The starting design was a 64-residue minibinder that lay against its target, a TonB C-terminal domain-containing protein from Aquimarina, mainly through its first strand and second helix. All structures and binding outcomes described here were computed, not measured.

Target sequence: MKNSIWYISLLVFTFSSCNYFVLKKDKKEELVKEKLDKFNWDEVEQPPLFVPCENSIEEELELCFQNTITKHFHQFLSDQPIKVKKRINDTVWIPVLITKNSQILLKDFEIPDRIESEIPNLKDLLETAINSLPKVAPAHKRGTPVTALYKLPLVIRID

Starting design: SDFDIDLYLFKKGGKSFLRIDIYNKKKGRRATIIVFISDDEMKDLDSLKERLKKIILKVMDALD

Predicted starting complex, target first:
């Protein structure tokens, strides 16, 4: 009789262990399924890409793209015969549209009165500078080219 | 649940990758996995999710 009670206790213990293991696995599987189902697979964005930026790491791709444009603007403006009556040291936010067809377009923006009075042709100069940018691959969303707008800081410093 | 799972989809060199961070909160154990995803797999998310589920579950078992 004592041996029979011992075997019954072992059977109950083994059944409890199997049920616990199955429940624990089902909970893990459900958590993983929920995370994969809730993940936004549709909004995977890759920023636009200039060829010199192809080998940048992921964290630097957006920065490399933005710096390619802003550095190009600075170099172009530095070659222009711009003379000012008063010193300028201001940041202007330049809206640049990168189309899904690899076009680079300057969108309209407000120029501070201080800069407009000193450089009234700034928008024309920036449009001309855009025309000499290198070829760009558009942004992508789920492997599909998309049009995207970027507001880029341009520091204008003229003594 | 004892686990936190974070997913980050990114592109490098024109190829898609998923970074998967798995944290066992109870035991303080972590793993990071980077999985290559082909363009064909991005078009069949049900098959992709099944492959990723198997990978994640295997790592979770190792972190237990």
């Amino acid at each position: 009789m004592k041996n029979s009670i011992w075997y019954i206790s072992l059977l109950v213990f083994t059944f409890s262990s199997c049920n616990y293991f199955v429940l624990k696995k089902d909970k893990k599987e459900e958590l993983v399924k929920e995370k994969l189902d809730k993940f936004n697979w549709d909004e995977v964005e890759q920023p636009p890409l200039f060829v010199p930026c192809e080998n940048s790491i992921e964290e630097e791709l957006e920065l490399c793209f933005q710096n390619t444009i802003t550095k190009h603007f600075h170099q172009f403006l530095s070659d222009q015969p711009i003379k000012v009556k008063k010193r300028i040291n201001d940041t202007v936010w330049i809206p640049v549209l990168i189309t899904k067809n690899s076009q680079i377009l300057l969108k309209d923006f407000e120029i501070p009165d201080r800069i407009e009075s000193e450089i009234p042709n700034l928008k024309d100069l920036l449009e001309t500078a855009i025309n000499s940018l290198p070829k760009v691959a558009p942004a992508h969303k789920r492997g599909t080219p998309v049009t995207a707008l970027y507001k880029l800081p341009l520091v204008i410093r003229i003594d | 649940s004892d686990f936190d799972i974070d997913l980050y989809l990114f592109k490098k060199g024109g190829k898609s990758f998923l970074r998967i961070d798995i944290y066992n909160k109870k035991k303080g154990r972590r793993a990071t996995i980077i999985v290559f995803i082909s363009d064909d797999e991005m078009k069949d998310l049900d098959s992709l999710k099944e492959r990723l589920k198997k990978i994640i579950l295997k790592v979770m078992d190792a972190l237990d």

On the binder's first strand, I5, L7 and L9 met target L31, L36, F39 and V44. Its second helix ran from target W41 past L36 and V32, with salt bridges from binder K49 to target D37 and from binder D61 and D64 to target K28. Every mutation below was made in the binder, on the running best.

The first design combined L7G and L52D. L7 had rested against target L36 and F39, and L52, on the second helix, against target L36 and W41. It came out behind in the prediction and could not be placed reliably on the target. Removing one leucine and putting a charge in place of the other probably spoiled a hydrophobic patch, though their effects could not be separated.

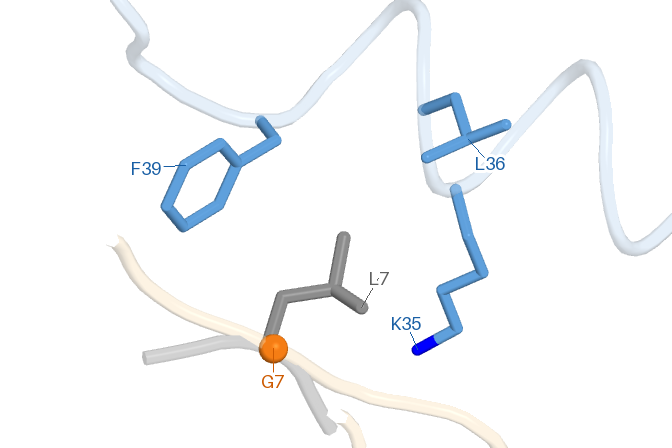
L7G laid onto the earlier pose, with the old side chain gray, the new residue orange and target K35, L36 and F39 blue. The close-ups each come from a single predicted structure, whose polar contacts are dashed; a bond that most other predictions lack is treated as absent in the text.

K11S shortened a first-strand lysine that touched target Q46. Predicted binding was essentially unchanged. Serine still reached that glutamine, suggesting that the contact needed neither length nor charge. The mutation was not kept.

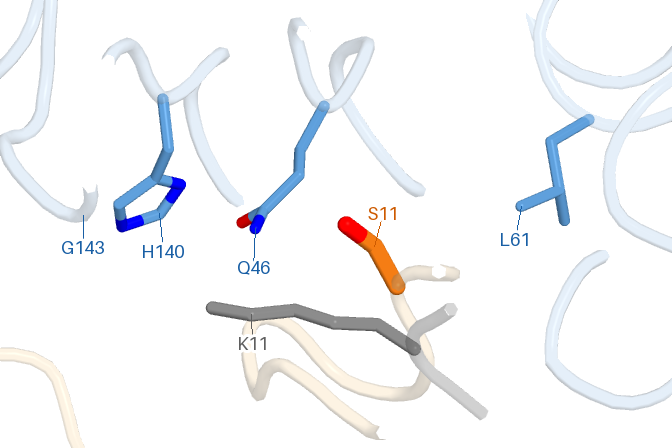
K11S with target Q46, L61, H140 and G143.

On the second helix, K53S replaced a lysine lying against target V32. This design came out level in the prediction and was set aside. Serine only grazed target V32 and L36, so the lysine's contact seemed to contribute little.

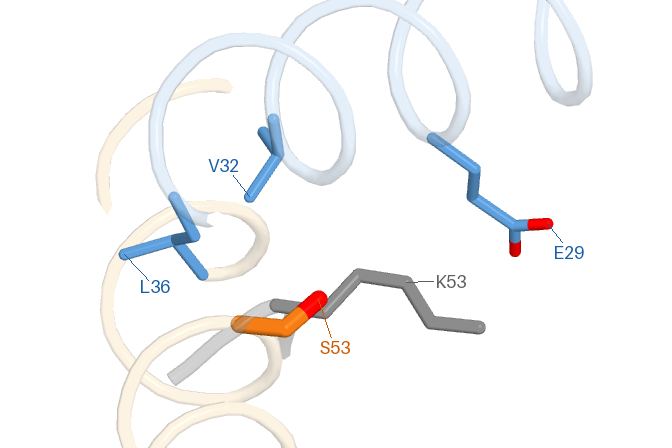
K53S beside target E29, V32 and L36.

F3R and I56K came together. F3, on the first strand, had brushed target K28 and L31, while I56, on the second helix, sat against target V32. The design was expected to be a much weaker binder, and no dependable pose emerged. A lysine facing nonpolar surface, or an arginine near a target lysine, could each have been costly.

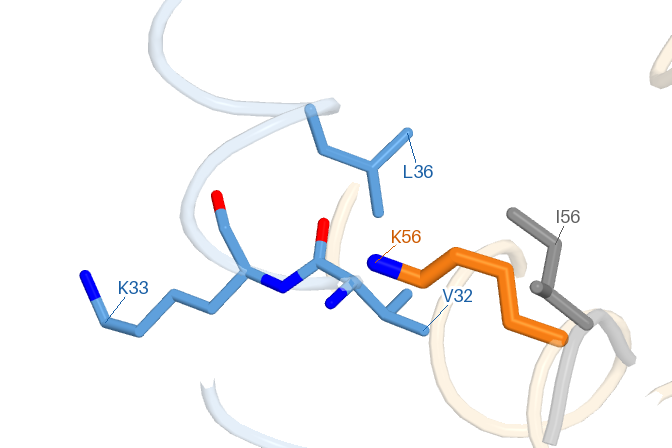
I56K laid onto the earlier pose, near target V32, K33 and L36.

L48A trimmed a second-helix leucine that touched target W41. The prediction hardly moved, and the starting design remained the running best. Alanine made no lasting contact, while binder I56 gained one with target L36. Several other binder residues surrounded the tryptophan, which may have made this leucine dispensable.

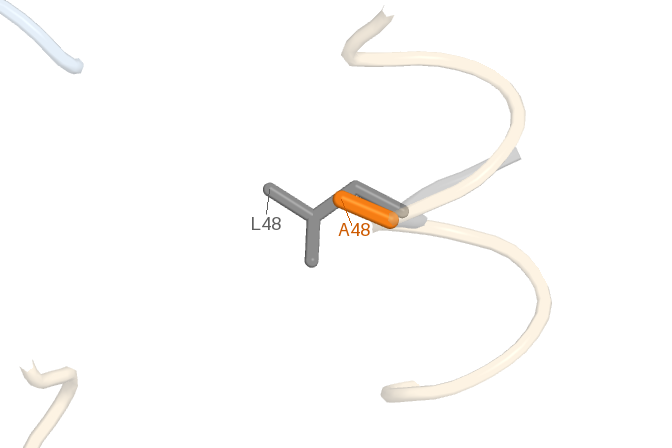
L48A, with the old binder laid onto the new pose.

The next design paired K12Y on the first strand with I34D on the third. Neither old residue had touched the target consistently. It came out ahead in the prediction and became the running best. Y12 lay against target P47, E58 and L61, while D34 had no steady partner. Binder L9 gained a backbone hydrogen bond with target E45, which binder F10 also touched, and binder I56 reached target L36. The tyrosine's broad ring offered a plausible explanation, but neither mutation was tried alone here.

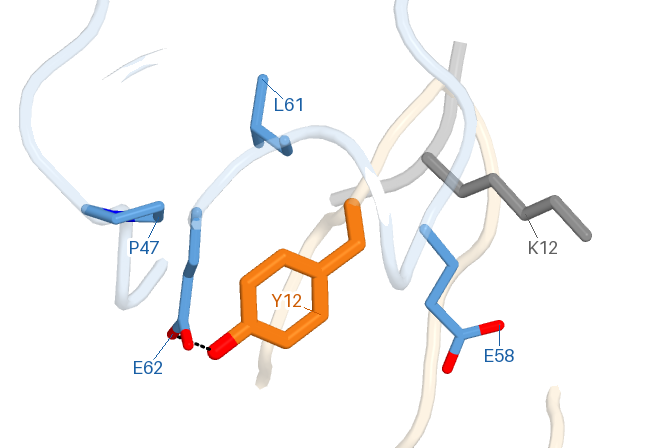
K12Y among target P47, E58, L61 and E62.

R19N changed a second-strand arginine that had no lasting target contact. The result was expected to be a stronger binder and was carried forward. N19 formed a hydrogen bond to target K141. Binder Y8 gained contacts with target E45 and K141, and binder F3 with target K28, although binder L9 lost one with target W41. A short, neutral amide probably suited the neighboring lysine better than another positive charge did.

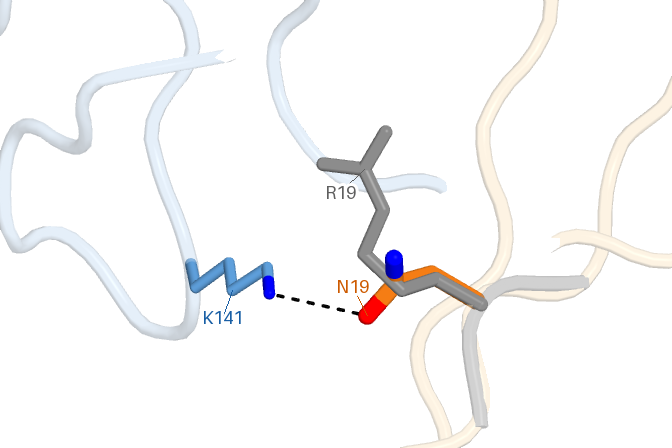
R19N near target K141, with the old binder laid onto the new pose.

Y8W and L9T altered adjacent first-strand residues. Y8 had touched target E45, K141 and R142, while L9 met target F39 and hydrogen-bonded to the backbone of target E45. The design fell behind in the prediction and was dropped. In a shifted pose, T9 still met target F39, but W8 only skimmed it, and binder F10 and K11 lost contacts. The larger ring, the more polar threonine or both may have unsettled the strand.

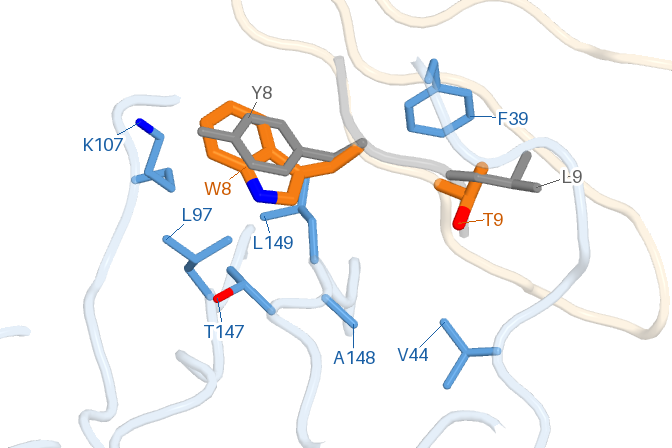
Y8W and L9T near target F39, V44, L97 and L149, with the old binder laid onto the new pose.

K49Q removed the charge from a second-helix lysine that touched target L36 and formed a salt bridge with target D37. The prediction put this design ahead, making it the running best. Glutamine kept the leucine contact without the salt bridge, and the pose shifted: binder Y8 left target E45, K141 and R142 for target L97, T147 and L149. The gain may have come from this more hydrophobic seat for the ring rather than from glutamine itself.

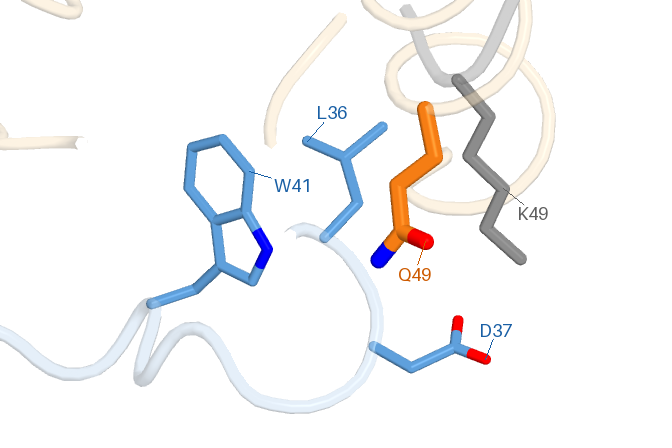
K49Q with target L36, D37 and W41.

D34I and Q49K restored two starting residues. By now D34 formed a salt bridge with target K151, and Q49 touched target L36. This design was expected to be a weaker binder and was not kept. I34 scarcely reached target K151, while K49 regained target D37 and W41. Binder I5 also met target V32, and binder K53 paired with target E29. Losing the aspartate's salt bridge seemed to outweigh these additions.

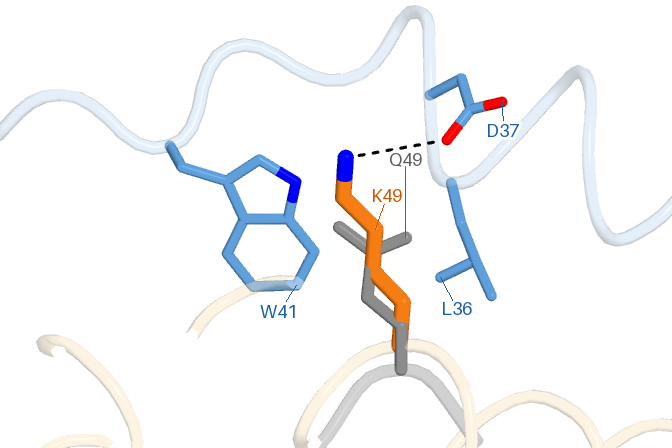
Q49K beside target L36, D37 and W41.

L52W enlarged the second-helix leucine that met target L36 and W41. It came out neither ahead nor behind in the prediction, so leucine stayed. Tryptophan kept both contacts and binder I5 gained one with target K35, but binder M42 and L48 lost target W41. The extra bulk apparently just traded one set of contacts for another.

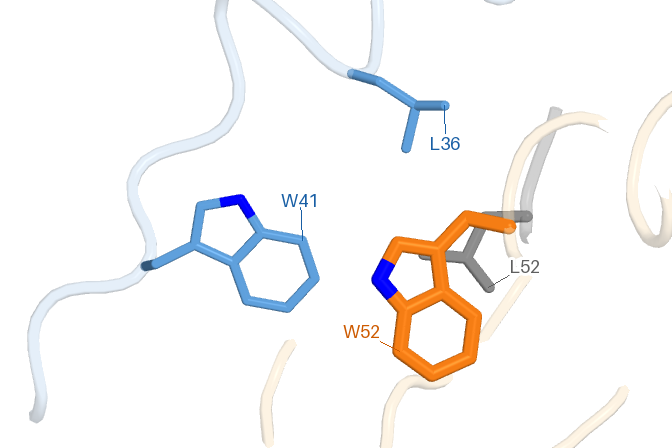
L52W against target L36 and W41.

At the binder's C-terminus, D64Y replaced an aspartate paired with target K28. Expected binding stayed about the same, and the running best stood. Tyrosine lay against target K24 and hydrogen-bonded to it, while binder F3 lost target K28. The new interactions may have roughly repaid the lost ones.

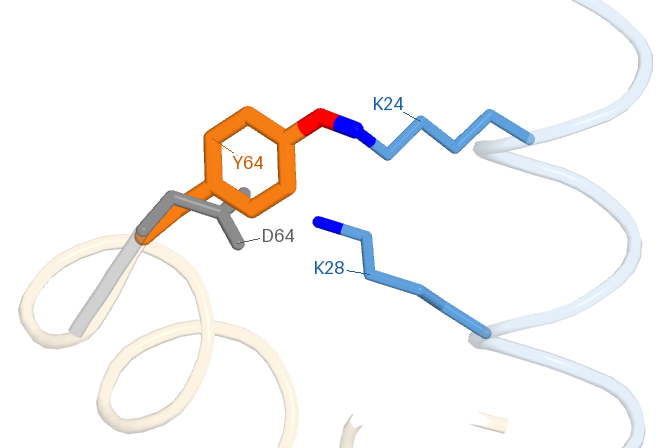
D64Y with target K24 and K28.

D34I was then tried alone, removing the third strand's salt bridge to target K151. It came out far behind in the prediction. Isoleucine made only glancing contact with that lysine, and a new salt bridge from binder K53 to target E29 did not compensate. This pointed to the charge pair at D34 as important in the current pose. The milder loss when Q49K accompanied D34I also suggested that lysine at binder position 49 was now helpful.

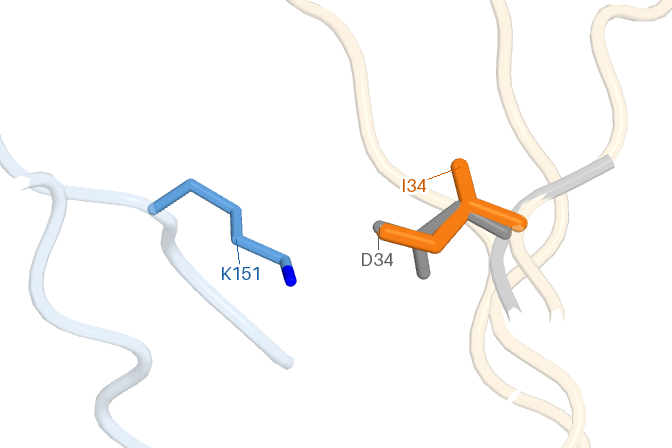
D34I next to target K151.

L45P and Q49M both fell on the second helix, where L45 had touched target W41 and Q49 target L36. The design was expected to bind about as well as the running best and was not adopted. Proline had no steady contact, but methionine reached both target residues, and binder I5 gained target K35. One side chain may have made up for the other at the tryptophan.

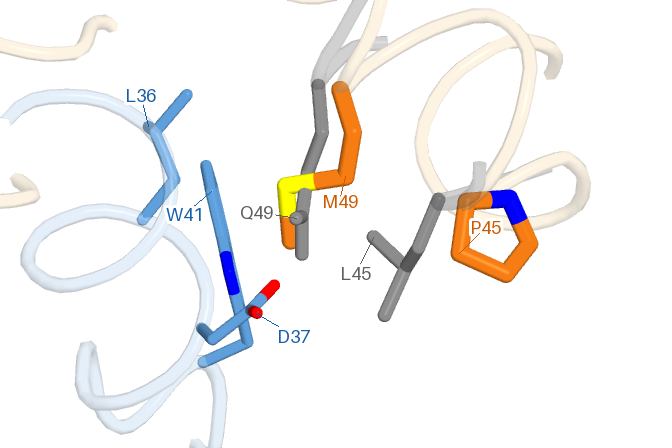
L45P and Q49M around target L36, D37 and W41.

Back on the first strand, L9V and K11R changed a leucine touching target F39 and a lysine now paired with target E43. The prediction showed no real difference, and neither was kept. V9 met target F39 and W41, whereas R11 found no lasting partner. Either the effects offset each other or both were small.

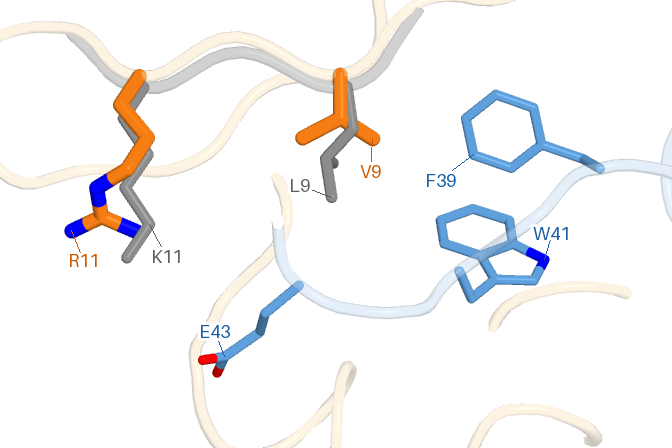
L9V and K11R with target F39, W41 and E43.

Y12R was combined with Q49K. In the current pose Y12 lay against target W93, and Q49 against target L36. This design came out ahead in the prediction and became the running best. R12 kept the tryptophan contact, which suits arginine's flat, charged end. K49 held target L36 and added target W41 and the salt bridge to target D37. Lysine plausibly helped because binder Y8 now kept its newer seat, although the arginine may have shared the credit.

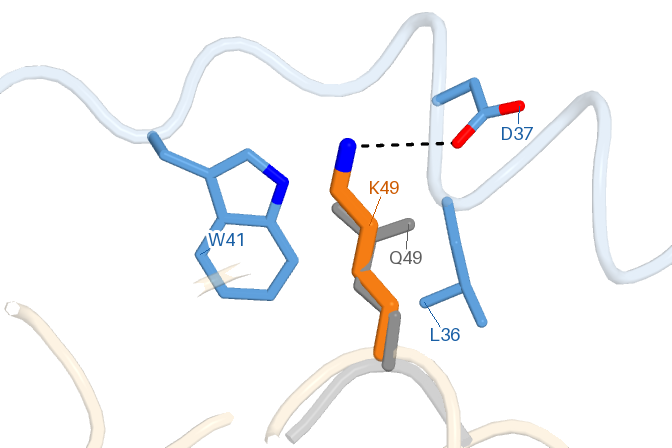
Q49K among target L36, D37 and W41.

Y23F removed a hydroxyl from a second-strand residue with no steady target contact, and K53S shortened the lysine lying against target V32. A much weaker binder was expected, and the pair was discarded. F23 had no steady contact either, and S53 only brushed target V32 and L36. The contacts did not explain so large a loss. K53S had been neutral in the starting design, so Y23F, the changed background or the combination could have been responsible.

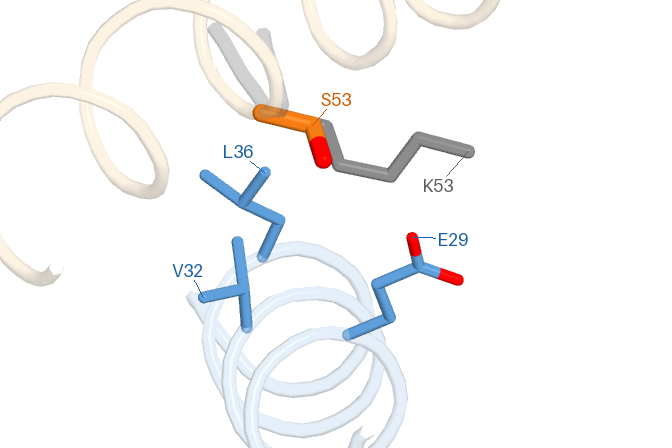
K53S near target E29, V32 and L36.

L9F and L52I reshaped two hydrophobic residues, L9 having met target F39, and L52 target L36 and W41. The design came out behind in the prediction. F9 only grazed target F39 and L149, and I52 kept target L36 alone. Binder M42 also lost target W41, and binder I56 lost target L36. Shape probably mattered as well as hydrophobicity, though neither mutation could be blamed alone.

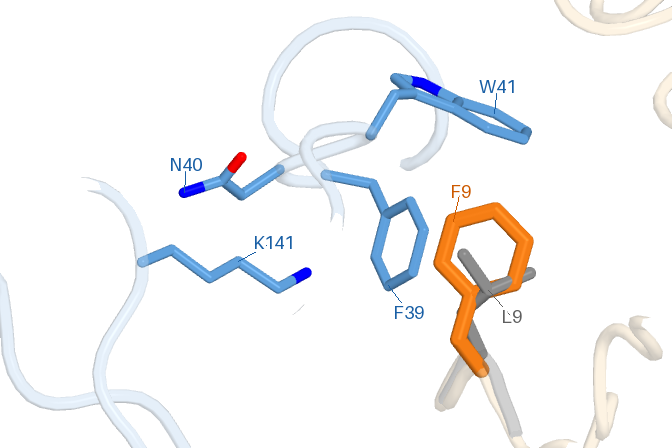
L9F with target F39, N40, W41 and K141.

The best design overall was the one produced by Y12R and Q49K. It differed from the start by K12R, R19N and I34D, had a confidently modelled interface and was expected to be a much stronger binder.

Final design: SDFDIDLYLFKRGGKSFLNIDIYNKKKGRRATIDVFISDDEMKDLDSLKERLKKIILKVMDALD

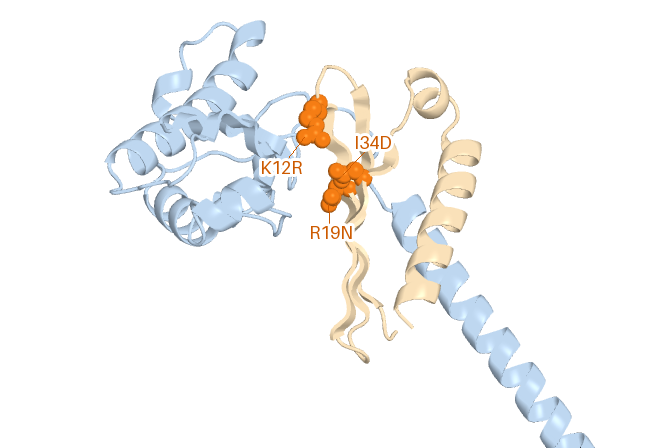
The final complex, with the target pale blue, the binder pale orange and side chains that differ from the start as orange spheres.

The predictions favored a binder that covered target V32, L36, F39 and W41 with nonpolar side chains, here L7, L9, L52 and I56 and their neighbors. On the binder's strands, they favored the aromatic Y8 against target L97, T147 and L149, and the small, neutral N19 over arginine, with R12 lying against target W93. The best-supported charge pair joined binder D34 to target K151. Binder K49 opposite target D37 also appeared useful in the final pose, while the acidic binder D61 and D64 faced target K28.

Binder positions 11, 45, 48 and 64 tolerated the changes tried, without predicted gain. The predictions argued against replacing binder D34 with isoleucine, against combining Y23F with K53S, and against paired mutations that put charge into the hydrophobic face or larger rings at binder positions 8 or 9.